Engineer: The nanobody covers a patch of strands and loops, with tyrosines and acidic side chains, on a bacterial KTSC domain-containing protein.

The target is: MIKRKQIESSILNSIGYDSESEILEIELKKPKQVRQYYNFSKDTWKEFEDTDSKGLYFLKYIKDQYDELRFAKR

The starting binder is: ELQLVESGGGLVQAGGSLTVSCAASGRTLSTIDTGWSRQAPGKERELVAVILRDGSANYADTVKGRFTISRDNAKNTLYLQMNSLKPEDTAMYYCAALIRGEGKNFYWGQGTQVTVSG

A model of the two together, with the target as the first chain:
């Protein structure tokens, strides 16, 4: 199970990363959904974690760059 | 270079079962994470099942409990067993390599059509 941290964003509720499996997990506000992204490097995670706007980073660099596995609850 | 060829699609009645296959060449599937995605007309492509290189699997909620992903390492072939099929499962099914290439995050074949009629 990937642990997520709640964040301040207009489109994201929480984000989490498992460095061993290289899985990024994101909880969206709209739609209310959890998504997983695979083969997500540690370096990209650090950049995402350090950015000023997680929402803008997600839309620009993640949303359309990776296929996503979608869940209703996690 | 990695090549992925899907097969096994067809027309099936609602409630029926079907297995689609993905033959891979150029790369050993057990060394990468792989999955199945699908795209219905007018919808975005969605990943429905993933099998990690260690053999563990994850599923989208829309297919969990009905679909099973598996890998035959000897045949270098990925499978998706689909049970309890519904009309909303109608889509082109693609196998996907979840690896980064130059300018791409995913690598997928030509697809195989699955059509579920009521």
């Amino acid at each position: 199970m990937i642990k997520r941290k709640q964040i301040e964003s207009s489109i994201l509720n929480s984000i989490g990363y498992d460095s061993e499996s290289e899985i990024l997990e994101i909880e969206l506000k709209k739609p209310k959904q959890v998504r997983q992204y695979y083969n997500f490097s540690k370096d990209t995670w650090k950049e995402f974690e350090d950015t000023d706007s997680k929402g803008l980073y997600f839309l620009k660099y993640i949303k359309d760059q990776y296929d996503e596995l979608r869940f209703a609850k996690r | 270079e990695l090549q992925l060829v899907e097969s096994g699609g067809g027309l099936v009645q609602a409630g029926g079962s079907l297995t689609v296959s993905c033959a891979a060449s150029g790369r050993t599937l057990s060394t990468i994470d792989t999955g199945w995605s699908r795209q219905a007309p007018g919808k975005e492509r969605e990943l429905v099942a993933v099998i990690l290189r260690d053999g563990s699997a994850n599923y989208a909620d829309t297919v969990k409990g009905r679909f099973t992903i598996s890998r035959d390492n000897a045949k270098n072939t990925l499978y998706l067993q689909m049970n309890s099929l519904k009309p909303e499962d109608t889509a082109m099914y693609y196998c996907a390599a979840l690896i980064r290439g130059e300018g791409k995050n995913f690598y997928w074949g030509q697809g195989t059509q699955v059509t579920v009629s009521g």

Analyst: Every structure and outcome here is a computed prediction, untested by experiment. Numbering runs sequentially along each chain, without an antibody scheme.

Engineer: The first mutant changes binder Gly101 to Val and Asn105 to Lys, in CDR3. Gly101 has no steady contact, while Asn105 rests against target Gln65 and Tyr66. What happens?

Analyst: It ranks higher and becomes the baseline. Lys105 lies against target Tyr66 and Asp67, whose negative charge may suit it, while Val101 finds no steady partner. Binder Leu98 loses a backbone hydrogen bond to target Asn39, and binder Glu44 nears the like-charged target Asp64.

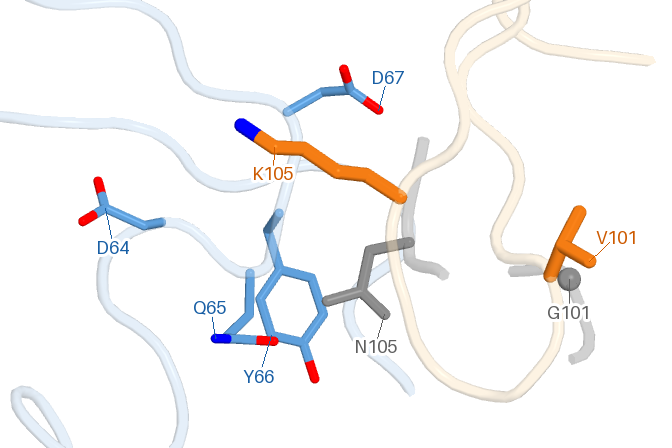
Gly101 to Val and Asn105 to Lys, with old side chains gray, new ones orange and target Asp64 through Asp67 blue. Here and below, any dashes link polar atoms that lie close in one sampled model; a bond that most other predictions lack is treated as absent in the text.

Engineer: What about Lys104 to Phe with Lys105 to Ser? Lys104 grazes target Gln65, and Lys105 meets target Tyr66 and Asp67.

Analyst: The predicted effect is strongly negative, and no reliable pose emerges. Removing two positive charges beside an acidic loop may be responsible.

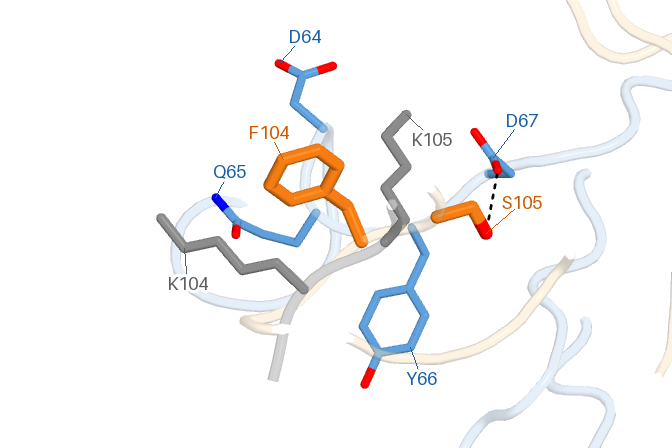
Lys104 to Phe and Lys105 to Ser, near target Asp64 through Asp67.

Engineer: At those same contacts, how do Lys104 to Leu and Lys105 to Arg fare?

Analyst: The mutant ranks far lower, with its placement uncertain. Keeping a positive charge at 105 is evidently not enough.

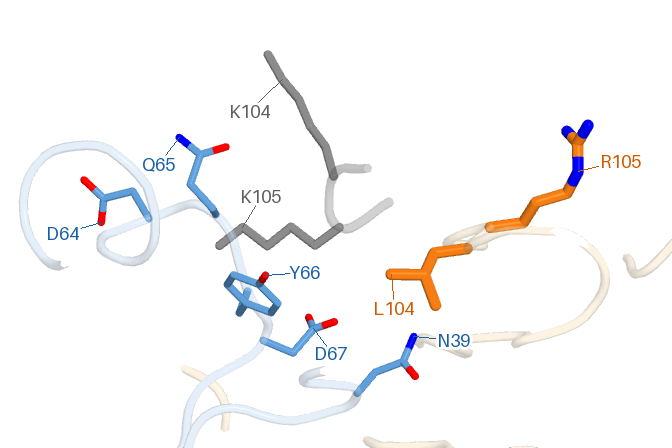
Lys104 to Leu and Lys105 to Arg, overlaid on the baseline pose near target Gln65 and Asp67.

Engineer: Suppose Lys105 to Ser accompanies Arg100 to Lys. Arg100 touches target Asn39 and Tyr66 and hydrogen-bonds to the target's Gln65 backbone.

Analyst: That ranks lower. Lys100 only brushes those three residues, and Ser105 scarcely reaches target Asp67. The looser fit probably outweighs binder Leu98 regaining its backbone bond.

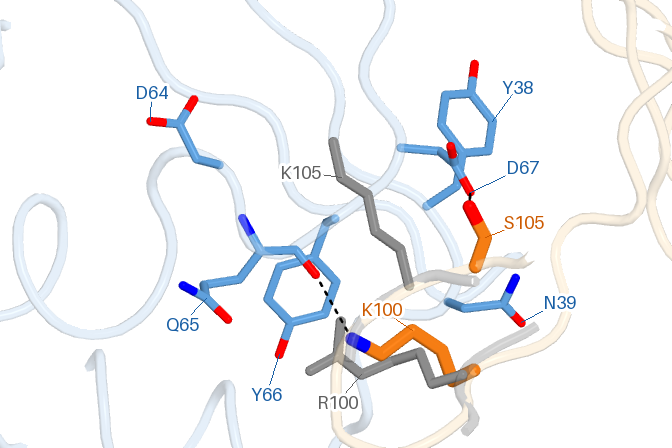
Arg100 to Lys and Lys105 to Ser, near target Asn39, Gln65, Tyr66 and Asp67.

Engineer: And Ile99 to Thr with Lys104 to Phe? The originals lightly touch target Asn39 and Gln65, respectively.

Analyst: They are predicted to destabilize the complex greatly, leaving no dependable pose. Such faint contacts don't explain so large a loss.

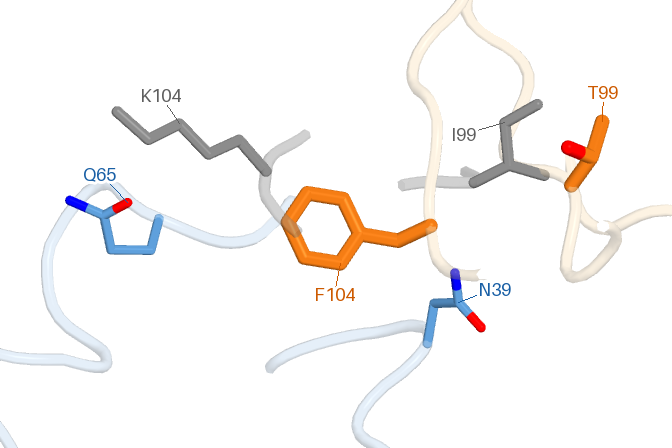
Ile99 to Thr and Lys104 to Phe, overlaid on the baseline pose near target Asn39 and Gln65.

Engineer: Take Leu98 to Asn with Arg100 to His. Leu98 sits against target Tyr38 and Asp67, and Arg100 against target Asn39, Gln65 and Tyr66.

Analyst: This ranks far lower and cannot be placed confidently. Losing leucine's nonpolar surface, arginine's reach or both may undermine CDR3.

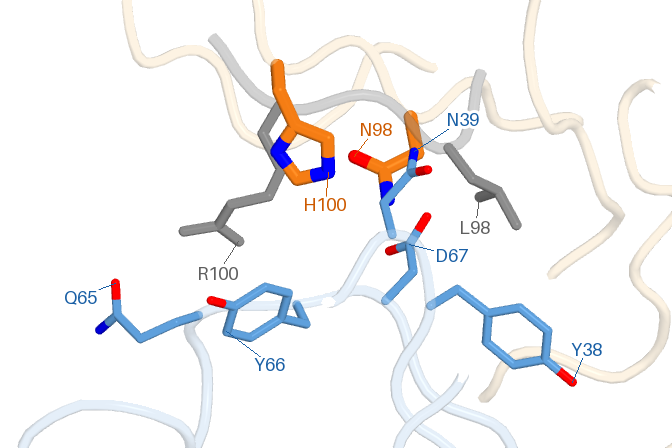
Leu98 to Asn and Arg100 to His, near target Tyr38, Asn39 and Tyr66.

Engineer: In CDR2, Asn58 hydrogen-bonds to target Tyr38. What if Asn58 to Glu joins Ile99 to Thr, beside target Asn39?

Analyst: The predicted effect is sharply negative, with no trustworthy pose. Extra negative charge may suit this acidic surface poorly, though Thr99 could also be responsible.

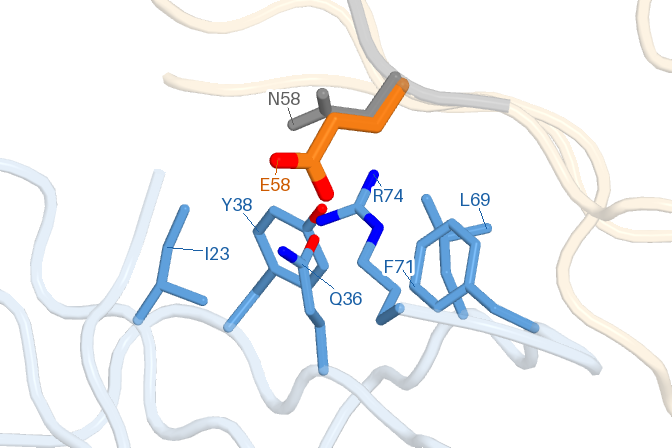
Asn58 to Glu, overlaid on the baseline pose near target Gln36, Tyr38 and Leu69.

Engineer: How about Asn58 to Met, at that hydrogen bond, with Tyr59 to Leu? Tyr59 skims target Leu69 and Phe71.

Analyst: The pair ranks lower. Leu59 keeps those light contacts, while Met58 leans on target Tyr38 without the hydrogen bond, suggesting a polar side chain fits better.

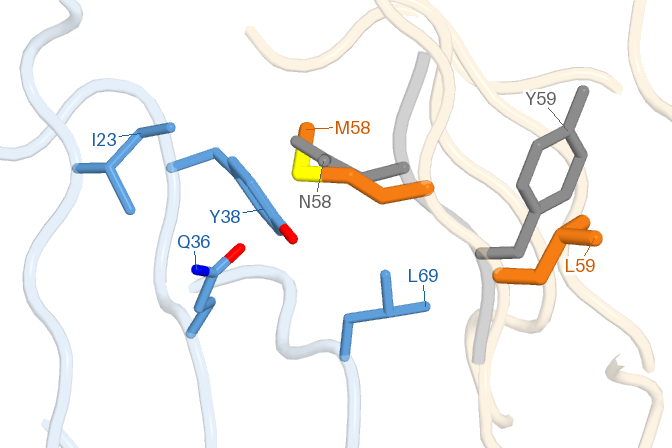
Asn58 to Met and Tyr59 to Leu, near target Tyr38 and Leu69.

Engineer: And Asn58 to His with Lys104 to Tyr, where the old partners are target Tyr38 and Gln65?

Analyst: Marked destabilization is predicted, and the pose is unresolved. Every replacement of Lys104 accompanies a large loss, hinting that its charge matters, although it never changes alone.

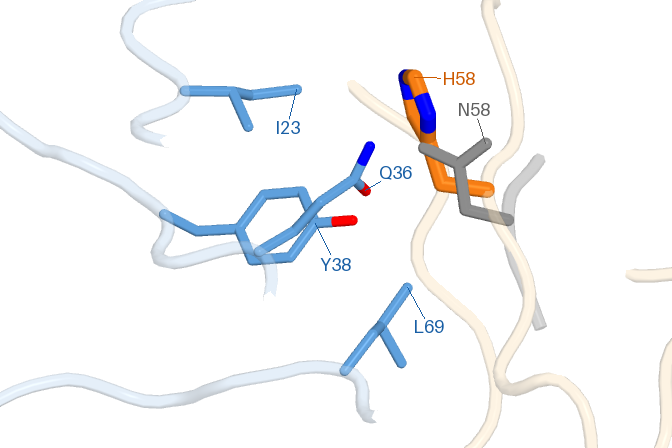
Asn58 to His, near target Ile23, Gln36, Tyr38 and Leu69.

Engineer: Binder Val50 nestles against target Tyr38 and Leu69. What follows from Val50 to Asp plus Arg100 to Lys, beside target Tyr66?

Analyst: The mutant ranks far lower, without a credible pose. Burying a carboxylate against aromatic and aliphatic side chains is a likely cost.

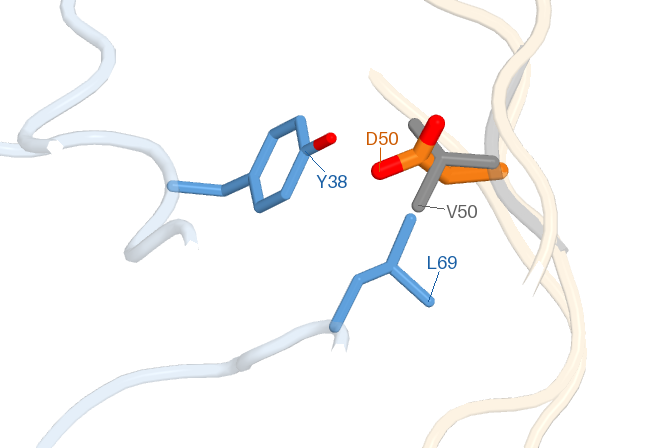
Val50 to Asp, overlaid on the baseline pose near target Tyr38 and Leu69.

Engineer: Consider Asp33 to Asn in CDR1 and Leu52 to Ala in CDR2. Asp33 grazes target Ser21, and Leu52 rests on target Tyr38.

Analyst: The predicted effect is negative. Binder Asn33 and Arg53 gain hydrogen bonds to the target backbone at Ser21 and Glu20, but Ala52 only brushes target Ile23. Binder Leu47 shifts from target Asp67 and Glu68 onto Tyr38. Lost packing plausibly outweighs the new bonds.

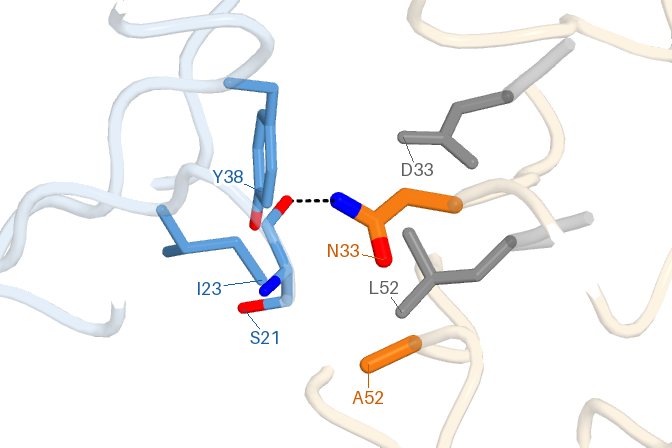
Asp33 to Asn and Leu52 to Ala, near target Ser21, Ile23 and Tyr38.

Engineer: What of Asn58 to Thr with Leu98 to Arg? Both originals contact target Tyr38, and Leu98 also meets target Asp67.

Analyst: That ranks far lower, with no settled placement. Despite the nearby acid, position 98 may need a nonpolar side chain, though neither change is isolated.

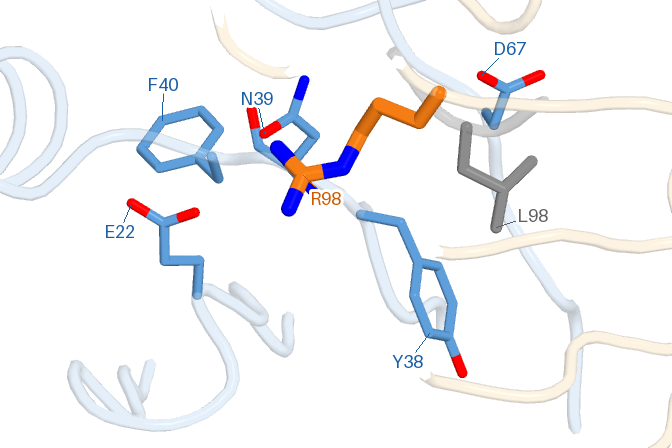
Leu98 to Arg, overlaid on the baseline pose near target Tyr38, Asn39 and Asp67.

Engineer: And Tyr59 to Asp with Arg100 to Trp? Tyr59 skims target Leu69 and Phe71, while Arg100 spans target Asn39, Gln65 and Tyr66.

Analyst: They are predicted to destabilize the complex. Asp59 keeps the faint contacts, but Trp100 holds only target Tyr66. Binder Asn58 trades its bond to target Tyr38 for contact with Phe71. The lost hydrogen bonds may contribute.

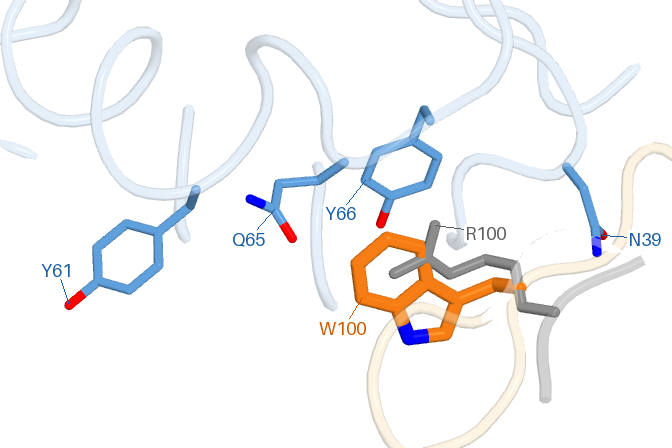
Arg100 to Trp, near target Asn39, Tyr61, Gln65 and Tyr66.

Engineer: What about Ile32 to Tyr with Asp33 to Ala? Ile32 has no steady partner, and Asp33 just reaches target Ser21.

Analyst: The predicted effect is positive, making this the baseline. Tyr32 grazes target Asn39, while Ala33 fits against target Tyr38 and forms a backbone hydrogen bond with Asn39. Binder Leu47, Leu52 and Arg53 gain contacts with target Tyr38, Ile23 and Glu20, respectively, though binder Asn58 and Asp61 each lose a hydrogen bond. A small, uncharged residue at 33 may let CDR1 settle closer.

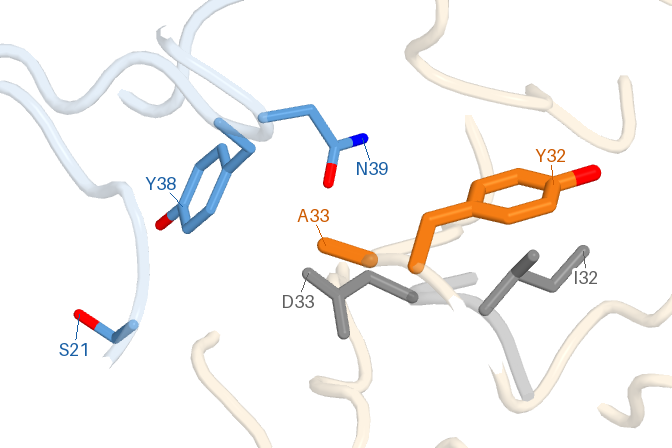
Ile32 to Tyr and Asp33 to Ala, near target Ser21, Tyr38 and Asn39.

Engineer: From there, how do Tyr32 to Trp and Asn58 to Ser fare? Tyr32 grazes target Asn39, and Asn58 now brushes several target residues, including Gln36 and Tyr38.

Analyst: The mutant ranks lower. Trp32 presses on target Asn39, which also gains a backbone bond from binder Ala97, while Ser58 skims only target Tyr38 and Leu69. These contacts don't clearly explain the decline.

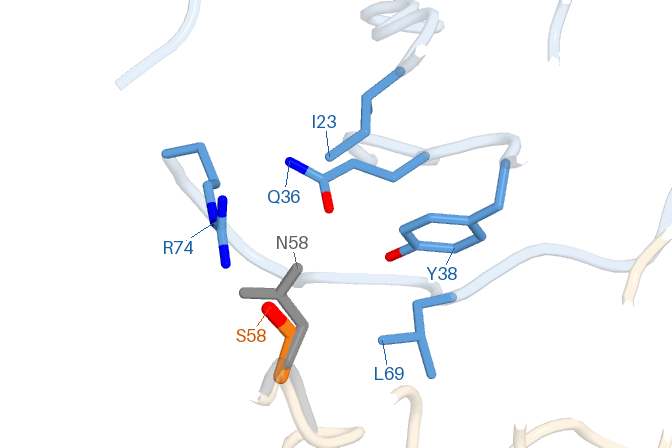
Asn58 to Ser, near target Gln36, Tyr38 and Leu69.

Engineer: Suppose Thr31 to Ser, Ser56 to Asp, Ala97 to Leu and Arg100 to Lys come together. The first two lack steady contacts, Ala97 grazes target Asn39, and Arg100 holds target Gln65 and Tyr66.

Analyst: The set is predicted to stabilize the complex and becomes the baseline. Ser31 and Asp56 stay unengaged, Leu97 brushes target Asp67, and Lys100 lies along target Gln65 and Tyr66. Binder Val101 now pairs backbone to backbone with target Gln65, binder Ile99 meets target Asn39, and binder Asn58 hydrogen-bonds to target Gln36. Binder Leu47 and Val50 each lose a contact. CDR3 may be better seated, but no single change earns the credit.

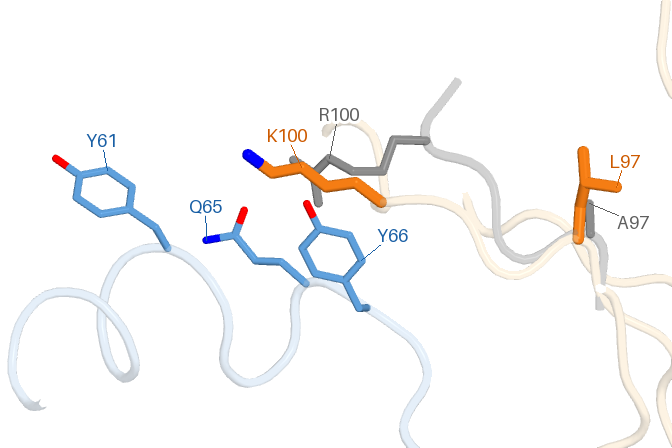
Ala97 to Leu and Arg100 to Lys, with target Tyr61, Gln65 and Tyr66.

Engineer: And Leu97 to Ala with Val101 to Asp, at those contacts with target Asp67 and Gln65?

Analyst: The predicted effect is strongly negative. Neither new residue keeps a steady contact, and binder Ile99 loses its packing against target Asn39, although binder Phe106 gains target Asp67. Aspartate near the acidic loop may disrupt the backbone pairing, and losing Leu97 may contribute.

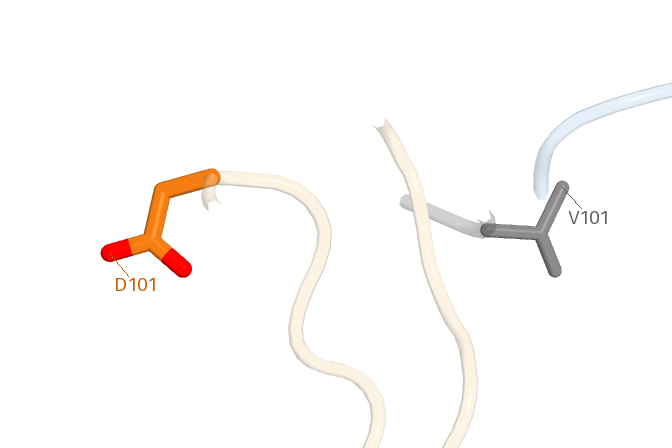
Val101 to Asp, with the baseline binder overlaid on the mutant's pose.

Engineer: Which design ranks highest overall?

Analyst: The one carrying Ser31, Tyr32, Ala33, Asp56, Leu97, Lys100, Val101 and Lys105. It ranks far higher than the start, with a confidently predicted interface.

Its sequence is: ELQLVESGGGLVQAGGSLTVSCAASGRTLSSYATGWSRQAPGKERELVAVILRDGDANYADTVKGRFTISRDNAKNTLYLQMNSLKPEDTAMYYCALLIKVEGKKFYWGQGTQVTVSG

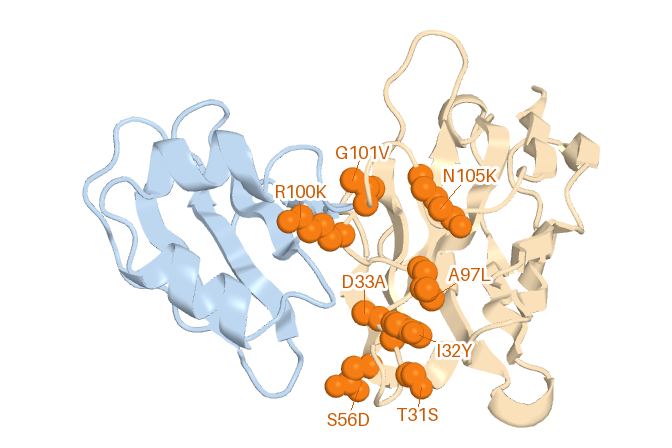
The final complex, with the target pale blue, the binder pale orange and side chains that differ from the start as orange spheres.

Engineer: What does this target want from a binder?

Analyst: The predictions favor nonpolar side chains around target Tyr38, from binder Ala33, Val50, Leu52 and Leu98, with backbone bonds to target Asn39. Binder Ile99, Lys100 and Val101 cover target Asn39, Gln65 and Tyr66, and framework Leu47 covers target Asp67 through Leu69. Binder Glu44, Arg45 and Arg53 form salt bridges with target Arg70, Asp67 and Glu22, respectively, while binder Asn58 and Asp61 add hydrogen bonds.

Because the changes come in groups, individual lessons are inferences. On the binder, the predictions favor keeping Asn58, Ile99 and the lysines at 104 and 105, and avoiding acids at 50 or 101, polar residues at 98, rings at 100 and a shortened side chain at 52.